The target was a response regulatory domain-containing protein.

Target sequence: MPNILIGDDDEELTQLLQEYLHNHGIHCDCVHDGAAVIQRLKAVAHDDSAYDLLVLDIMMPKIDGLSVLRQLPNISDMPVIMLTAKG

Starting minibinder sequence: MKYKKFNLTPLLQLAIILMSLLIKREIEKKDGDGDKIYYEAYVKDSDGKEFEMEFELDGDKVKIKVRDLDDDDSDSEETFDIDDLDYIIQ

Structure prediction before any mutation:
């Protein structure tokens, strides 16, 4: 079963995405700031199968998505999708 | 011909689905505050290949642009009707 980590501070959106993905056979864990993303990924770094994909929003509190993306290669080679709204 | 790259990887296809969900949610929350909705996505696959994607809703048209960041000539673009978002999300 594919397993995705989503980092986005919009809890209504992450719940919508989680429900969509679940209905398509994809498990999703959600965290709501960049520090939480980094902490989660470091906690499972010894398990190559914990997450198959990271989905990031760029505009997160504490540590933003760009900062997560810069740190990620020190933790994992996992694929990444980073989403940015332009307003 | 360039837009046939949309069929090459499940990861890029998932990115398109996620951006479509974001746009659909924005449409439901906006009610006449401009017609344009714009998202960008950055995608890095497990081989380290990088892509930039742009997703624009303008009126009843959705435009998707995909570029391989390692290939300056790789730009591809496809336009859909807004009604096609529900089909993409399925």
């Amino acid at each position: 079963m594919p397993n995705i980590l989503i980092g986005d501070d919009d809890e209504e959106l992450t719940q919508l995405l989680q429900e969509y993905l679940h209905n398509h056979g994809i498990h999703c864990d959600c965290v709501h700031d960049g520090a939480a993303v980094i902490q989660r990924l470091k906690a499972v770094a010894h398990d190559d199968s914990a997450y198959d994909l990271l989905v990031l929003d760029i505009m997160m509190p504490k540590i933003d998505g760009l900062s997560v993306l810069r740190q990620l290669p020190n933790i994992s080679d996992m694929p990444v999708i980073m989403l940015t709204a332009k307003g | 011909m360039k837009y046939k790259k949309f069929n090459l990887t499940p990861l890029l296809q998932l990115a398109i689905i996620l951006m479509s969900l974001l746009i659909k949610r924005e449409i439901e929350k906006k009610d006449g505050d401009g017609d344009k909705i714009y998202y960008e996505a950055y995608v890095k696959d497990s081989d380290g290949k990088e892509f930039e994607m742009e997703f624009e809703l303008d009126g009843d048209k959705v435009k998707i642009k995909v570029r391989d960041l390692d290939d300056d000539d790789s730009d591809s673009e496809e336009t859909f009707d807004i009604d096609d978002l529900d089909y993409i999300i399925q």

All structures and binding outcomes described here were computed predictions, not measurements.

## Candidate 1

Next to the starting design, the P10A+K44R+S46A variant was predicted to bind better. Binder Arg44 kept its strand's backbone hydrogen bond with target Val80 and added packing against it, while the new alanines made little or no contact. Elsewhere, binder Lys2 reached target Asp48, and binder Tyr3 reached target Ser76 and Asp77. Any of these gains may have helped, and all three mutations were carried forward.

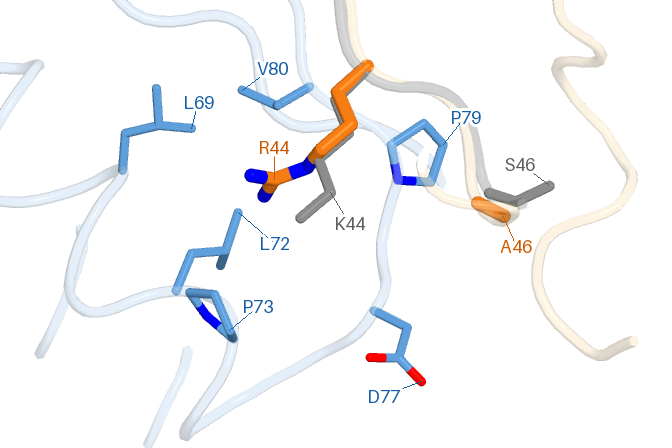
K44R and S46A are shown with target Asp77, Pro79 and Val80, old side chains in gray, new ones in orange and target residues in blue. Dashes in these pictures mark polar contacts in a single prediction; a bond that most other predictions lack is treated as absent in the text.

## Candidate 2

With L11I+A15L+L22W in place, predicted binding was far weaker than for the best design so far. In the binder's first helix, position 11 lost target Leu53 and position 22 lost target Leu83, while position 15 stayed against target Ile81. The reshaped side chains probably fitted this hydrophobic surface poorly, despite being nonpolar themselves.

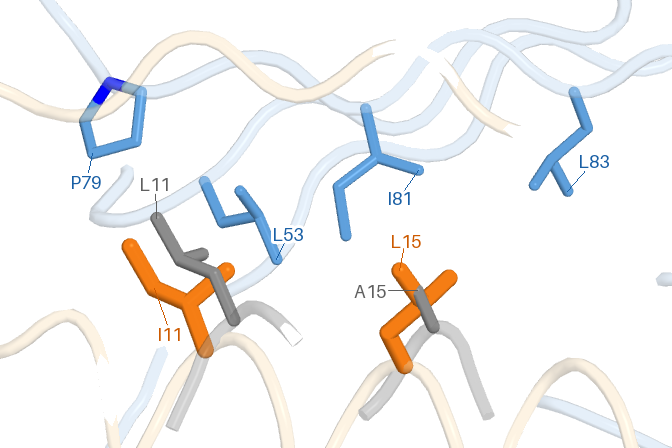
L11I and A15L appear with target Leu53, Pro79, Ile81 and Leu83.

## Candidate 3

The binder was altered by K2Q+L21T+Y42E, and its predicted grip loosened greatly. Binder Glu42 kept the backbone hydrogen bond with target Met82 but lost target Leu69, plausibly because a carboxylate suited those nonpolar neighbors less than a ring. Binder Gln2 also let go of target Asp48, and binder Thr21 traded target Tyr20 for Leu17.

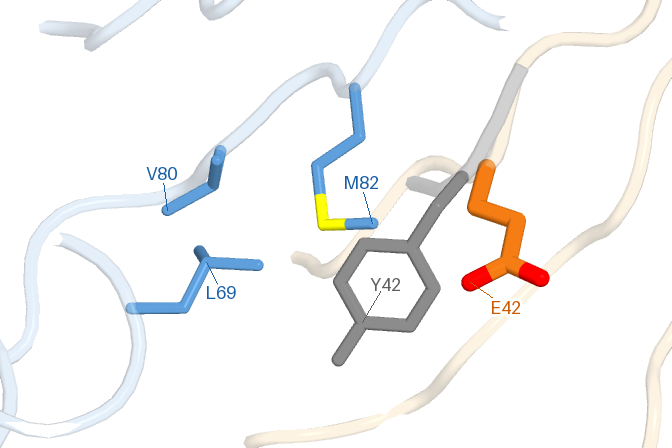
Y42E is shown with target Leu69, Val80 and Met82.

## Candidate 4

Predicted affinity after Y38S+D81H+I82V improved on the best design so far. Binder Ser38 retained the backbone hydrogen bond with target Lys86 but gave up the tyrosine's packing there. Binder positions 81 and 82 had no stable target contact before or after, so the contacts did not explain the gain. All three mutations were kept.

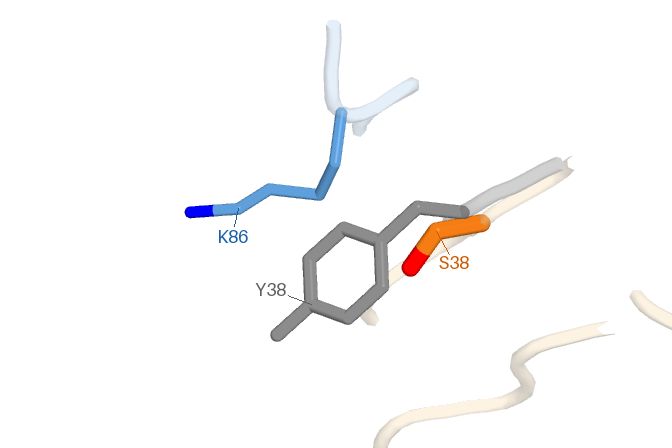
Y38S is shown beside target Lys86.

## Candidate 5

M1D+I17T+D75V was predicted to be roughly neutral for binding and was not adopted. Binder Thr17 lay against target Tyr20 as isoleucine had, suggesting that a smaller branched side chain sufficed. Binder loop positions 1 and 75 remained without lasting target contacts.

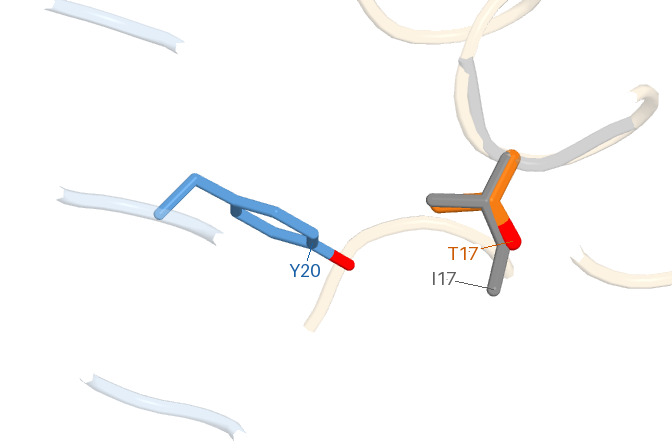
I17T is shown beside target Tyr20.

## Candidate 6

Next to the best design so far, the F6L+A15N+L18N variant was predicted to bind far worse. Binder Phe6 had covered target Pro2, Ile4, Asp52 and Leu53, whereas leucine reached only the last two. Binder Asn18 lost the packing against target Val55 and Leu83, and binder Asn15 set a polar amide against target Ile81. Poorer hydrophobic coverage was the likely shared cost.

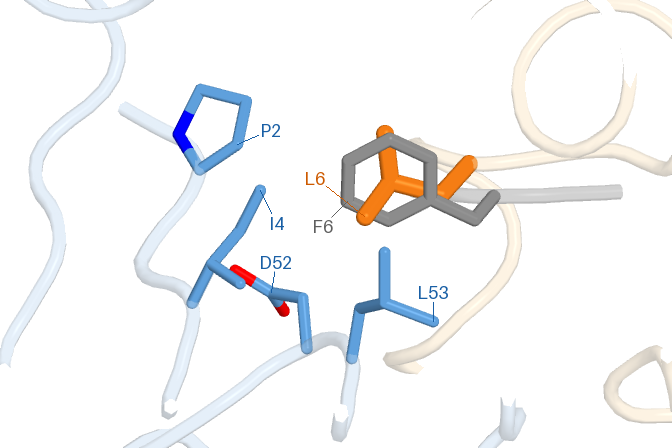
F6L appears with target Pro2, Ile4, Asp52 and Leu53.

## Candidate 7

With K5M+L11W+I88Y in place, modelled engagement was far poorer than for the best design so far. Replacing binder Lys5 removed a salt bridge to target Asp52 and contact with target Pro2. Binder Trp11 kept target Leu53 and Pro79 but lost Ile81, perhaps being too bulky to settle as leucine had. Binder position 88 still only grazed target Tyr20.

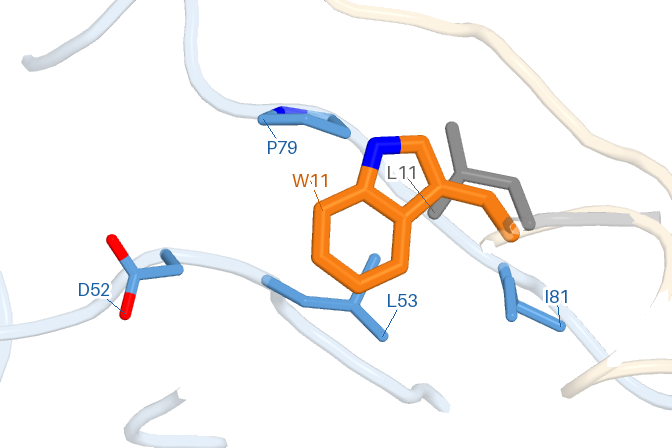
L11W is shown with target Asp52, Leu53, Pro79 and Ile81.

## Candidate 8

The binder received L21I+R44Y+Q90A, and its computed grip loosened. Binder Tyr44 gained packing against target Leu69 and Met82 just as binder Tyr42 lost it, suggesting that the rings competed for one patch. Binder Ile21 added target Leu17, and binder Ala90 preserved the backbone hydrogen bond to target His24.

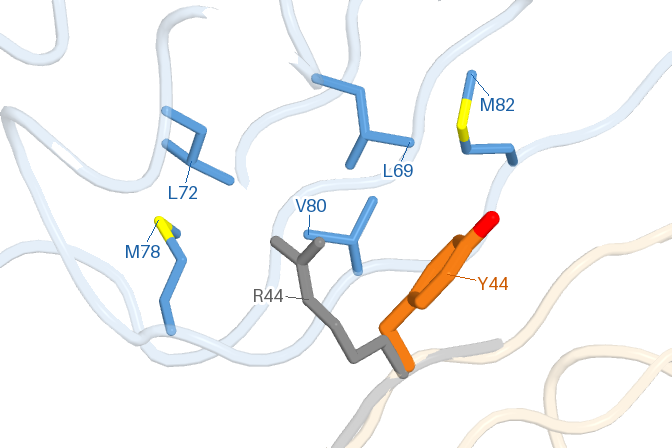
R44Y appears with target Leu69, Val80 and Met82.

## Candidate 9

Predicted affinity after L11M+Y39N+I89T was about unchanged, and the best design so far stood. Binder Met11 kept target Pro79 and exchanged Leu53 and Ile81 for Val80, so its flexible chain may have found an alternative fit. Binder Asn39 only brushed target Ala85, and binder Thr89 lost the backbone hydrogen bond to target Tyr20. Neither of those two former contacts appeared essential.

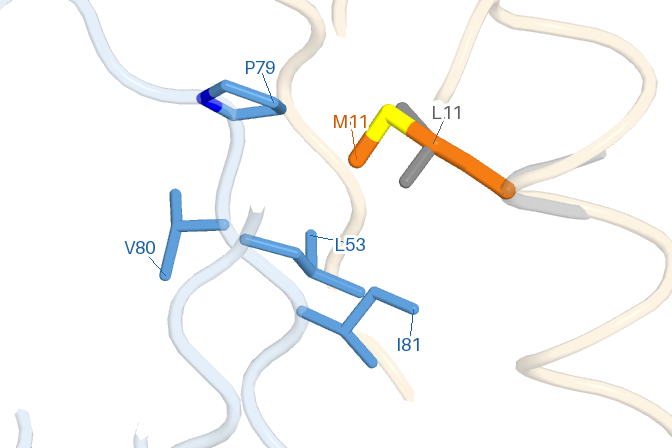
L11M is shown with target Leu53, Pro79, Val80 and Ile81.

## Candidate 10

K5R+F6L+A46D was predicted to be unfavorable for binding. Although still positive, binder Arg5 did not maintain the salt bridge to target Asp52. Binder Leu6 held only target Leu53, while binder Asp46 gained packing against target Pro79. Weaker anchoring of the binder's N-terminal loop probably outweighed that gain.

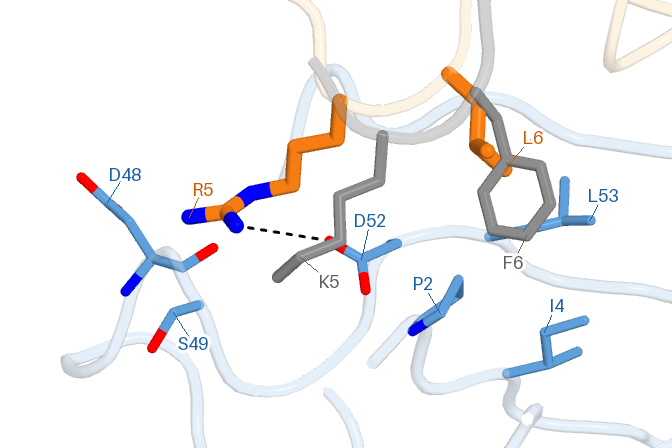
F6L and K5R appear with target Pro2, Ile4, Asp52 and Leu53.

## Candidate 11

Compared with the best design so far, the L11Y+S38L+Q90R variant was predicted to bind far worse. Like tryptophan, binder Tyr11 lost target Ile81, and the binder's N-terminal loop again lost contacts with target Asp48 and Ser76. Binder Leu38 added packing against target Lys86, and binder Arg90 kept its backbone bond to target His24, leaving the ring as the likeliest cause.

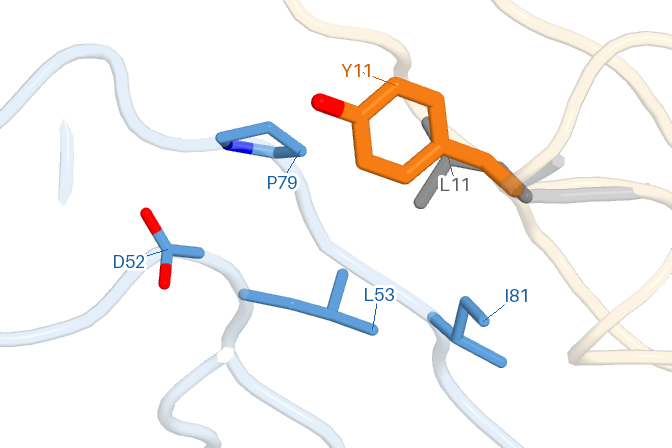
L11Y is shown with target Asp52, Leu53, Pro79 and Ile81.

## Candidate 12

With L14H+A15N+Y39A in place, predicted binding fell far below that of the best design so far. Binder positions 14 and 15 both lost target Ile81, binder Ala39 lost target Ala85, and the binder shifted on the target. The more polar helix face presumably could no longer seat itself over the isoleucine.

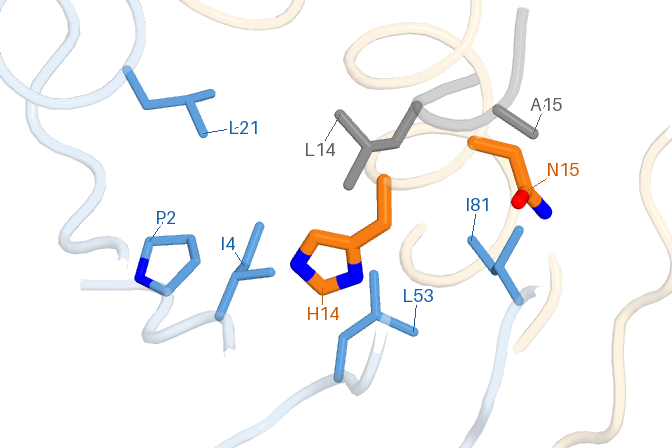
L14H and A15N appear with target Ile4, Leu53 and Ile81.

## Candidate 13

The binder was altered by F6E+L14K+A46G, and its modelled grip weakened sharply. Binder Glu6 held none of the phenylalanine's contacts, and binder Lys14 merely skimmed target Ile81, where leucine had packed. Both mutations brought charge to largely nonpolar sites, a probable source of the loss. Binder position 46 remained marginal.

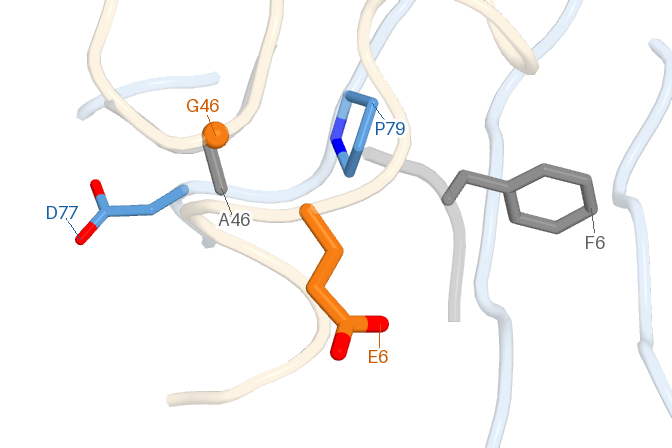
F6E and A46G are shown with target Asp77 and Pro79, the old binder superimposed on the new pose.

## Candidate 14

Predicted affinity after K5Y+L11F+L18F was greatly reduced. Binder Phe18 added target Leu17 and Leu21 to its existing partners. However, binder Tyr5 lost the salt bridge to target Asp52, and binder Phe11 lost target Ile81, as the other rings had. Any benefit at position 18 could therefore have been masked.

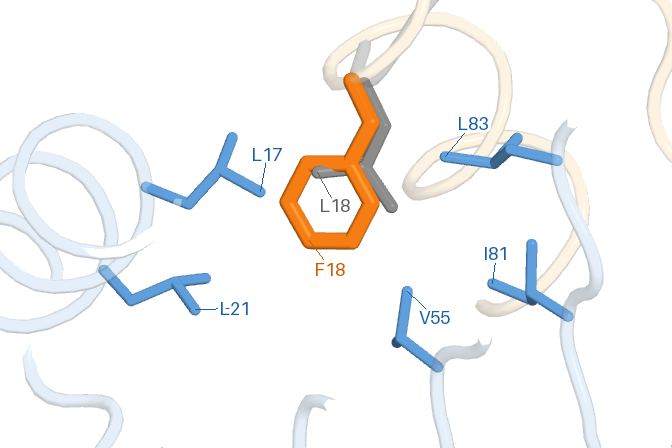
L18F appears with target Leu17, Leu21, Val55 and Leu83.

## Candidate 15

I17T+D33K+D60E was computed to be about neutral for binding and was not retained. Binder Thr17 again preserved the contact with target Tyr20, supporting the idea that this position tolerated threonine. Binder loop positions 33 and 60 made no persistent target contact in either form.

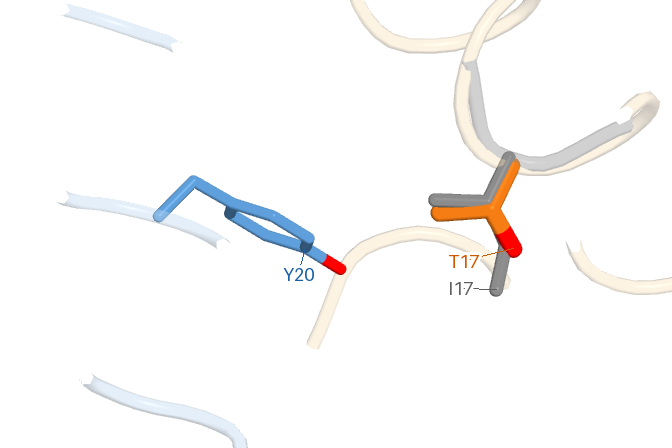
I17T appears alongside target Tyr20.

## Candidate 16

Next to the best design so far, the K2L+F6M+Y39W variant was predicted to bind worse. Binder Leu2 could not form lysine's salt bridge to target Asp48, binder Met6 retained only target Leu53, and binder Tyr3 lost target Ser76, Asp77 and Met78. Since binder Trp39 still rested on target Ala85, the N-terminal loop was the more plausible cause.

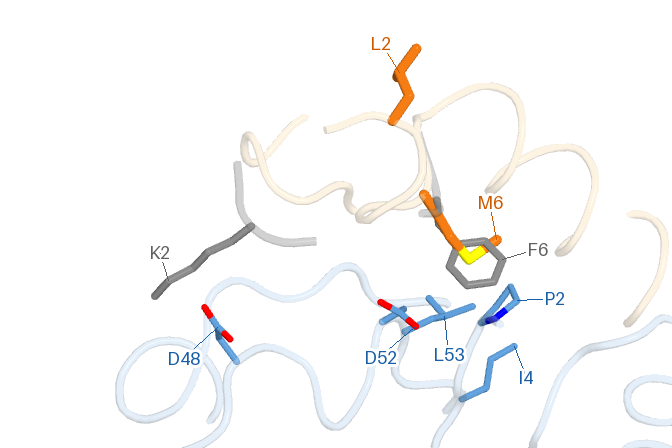
F6M and K2L are shown with target Pro2, Ile4, Asp48, Asp52 and Leu53.

## What the predictions favored

The best design overall was candidate 4, which carried P10A+Y38S+K44R+S46A+D81H+I82V. It was predicted to bind far better than the starting design, and its interface was modelled with confidence.

Final sequence: MKYKKFNLTALLQLAIILMSLLIKREIEKKDGDGDKISYEAYVRDADGKEFEMEFELDGDKVKIKVRDLDDDDSDSEETFHVDDLDYIIQ

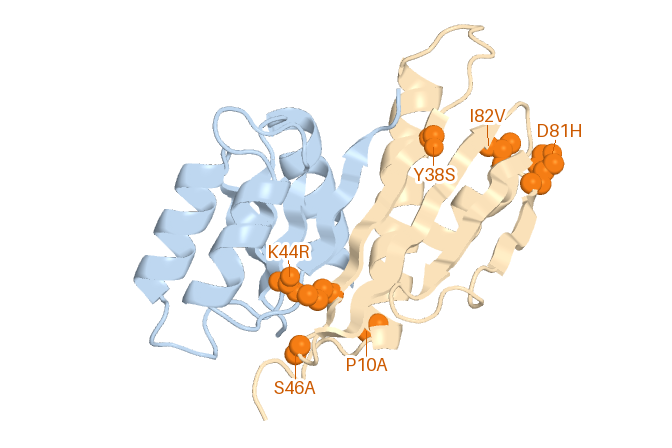
The whole final complex is shown with the target pale blue, the binder pale orange and side chains that differ from the start as orange spheres.

Because mutations came in groups, preferences at single positions remained inferences. The predictions favored a nonpolar face on the binder's first helix: Leu11, Leu14 and Ala15 around target Ile81, Leu18 and Met19 over target Leu83, and Leu22 against target Leu13. Binder Arg25 added salt bridges to target Asp10 and Glu12, though it was never varied.

Binder strand residues 38, 40, 42 and 44 paired through their backbones with target Lys86, Thr84, Met82 and Val80. The favored strand had serine at 38, tyrosine at 42 and arginine at 44. In the binder's N-terminal loop, the predictions favored Lys2 and Lys5 opposite target Asp48 and Asp52, Tyr3 against target Ser76 through Pro79, and the broad ring of Phe6 across target Pro2, Ile4 and Leu53.

Binder positions 17, 39 and 89 seemed more forgiving, and methionine appeared tolerable at 11. The predictions favored avoiding aromatic rings at binder position 11, a competing ring at 44, polar or charged residues at 6, 14, 15 and 18, and replacements that broke the N-terminal salt bridges.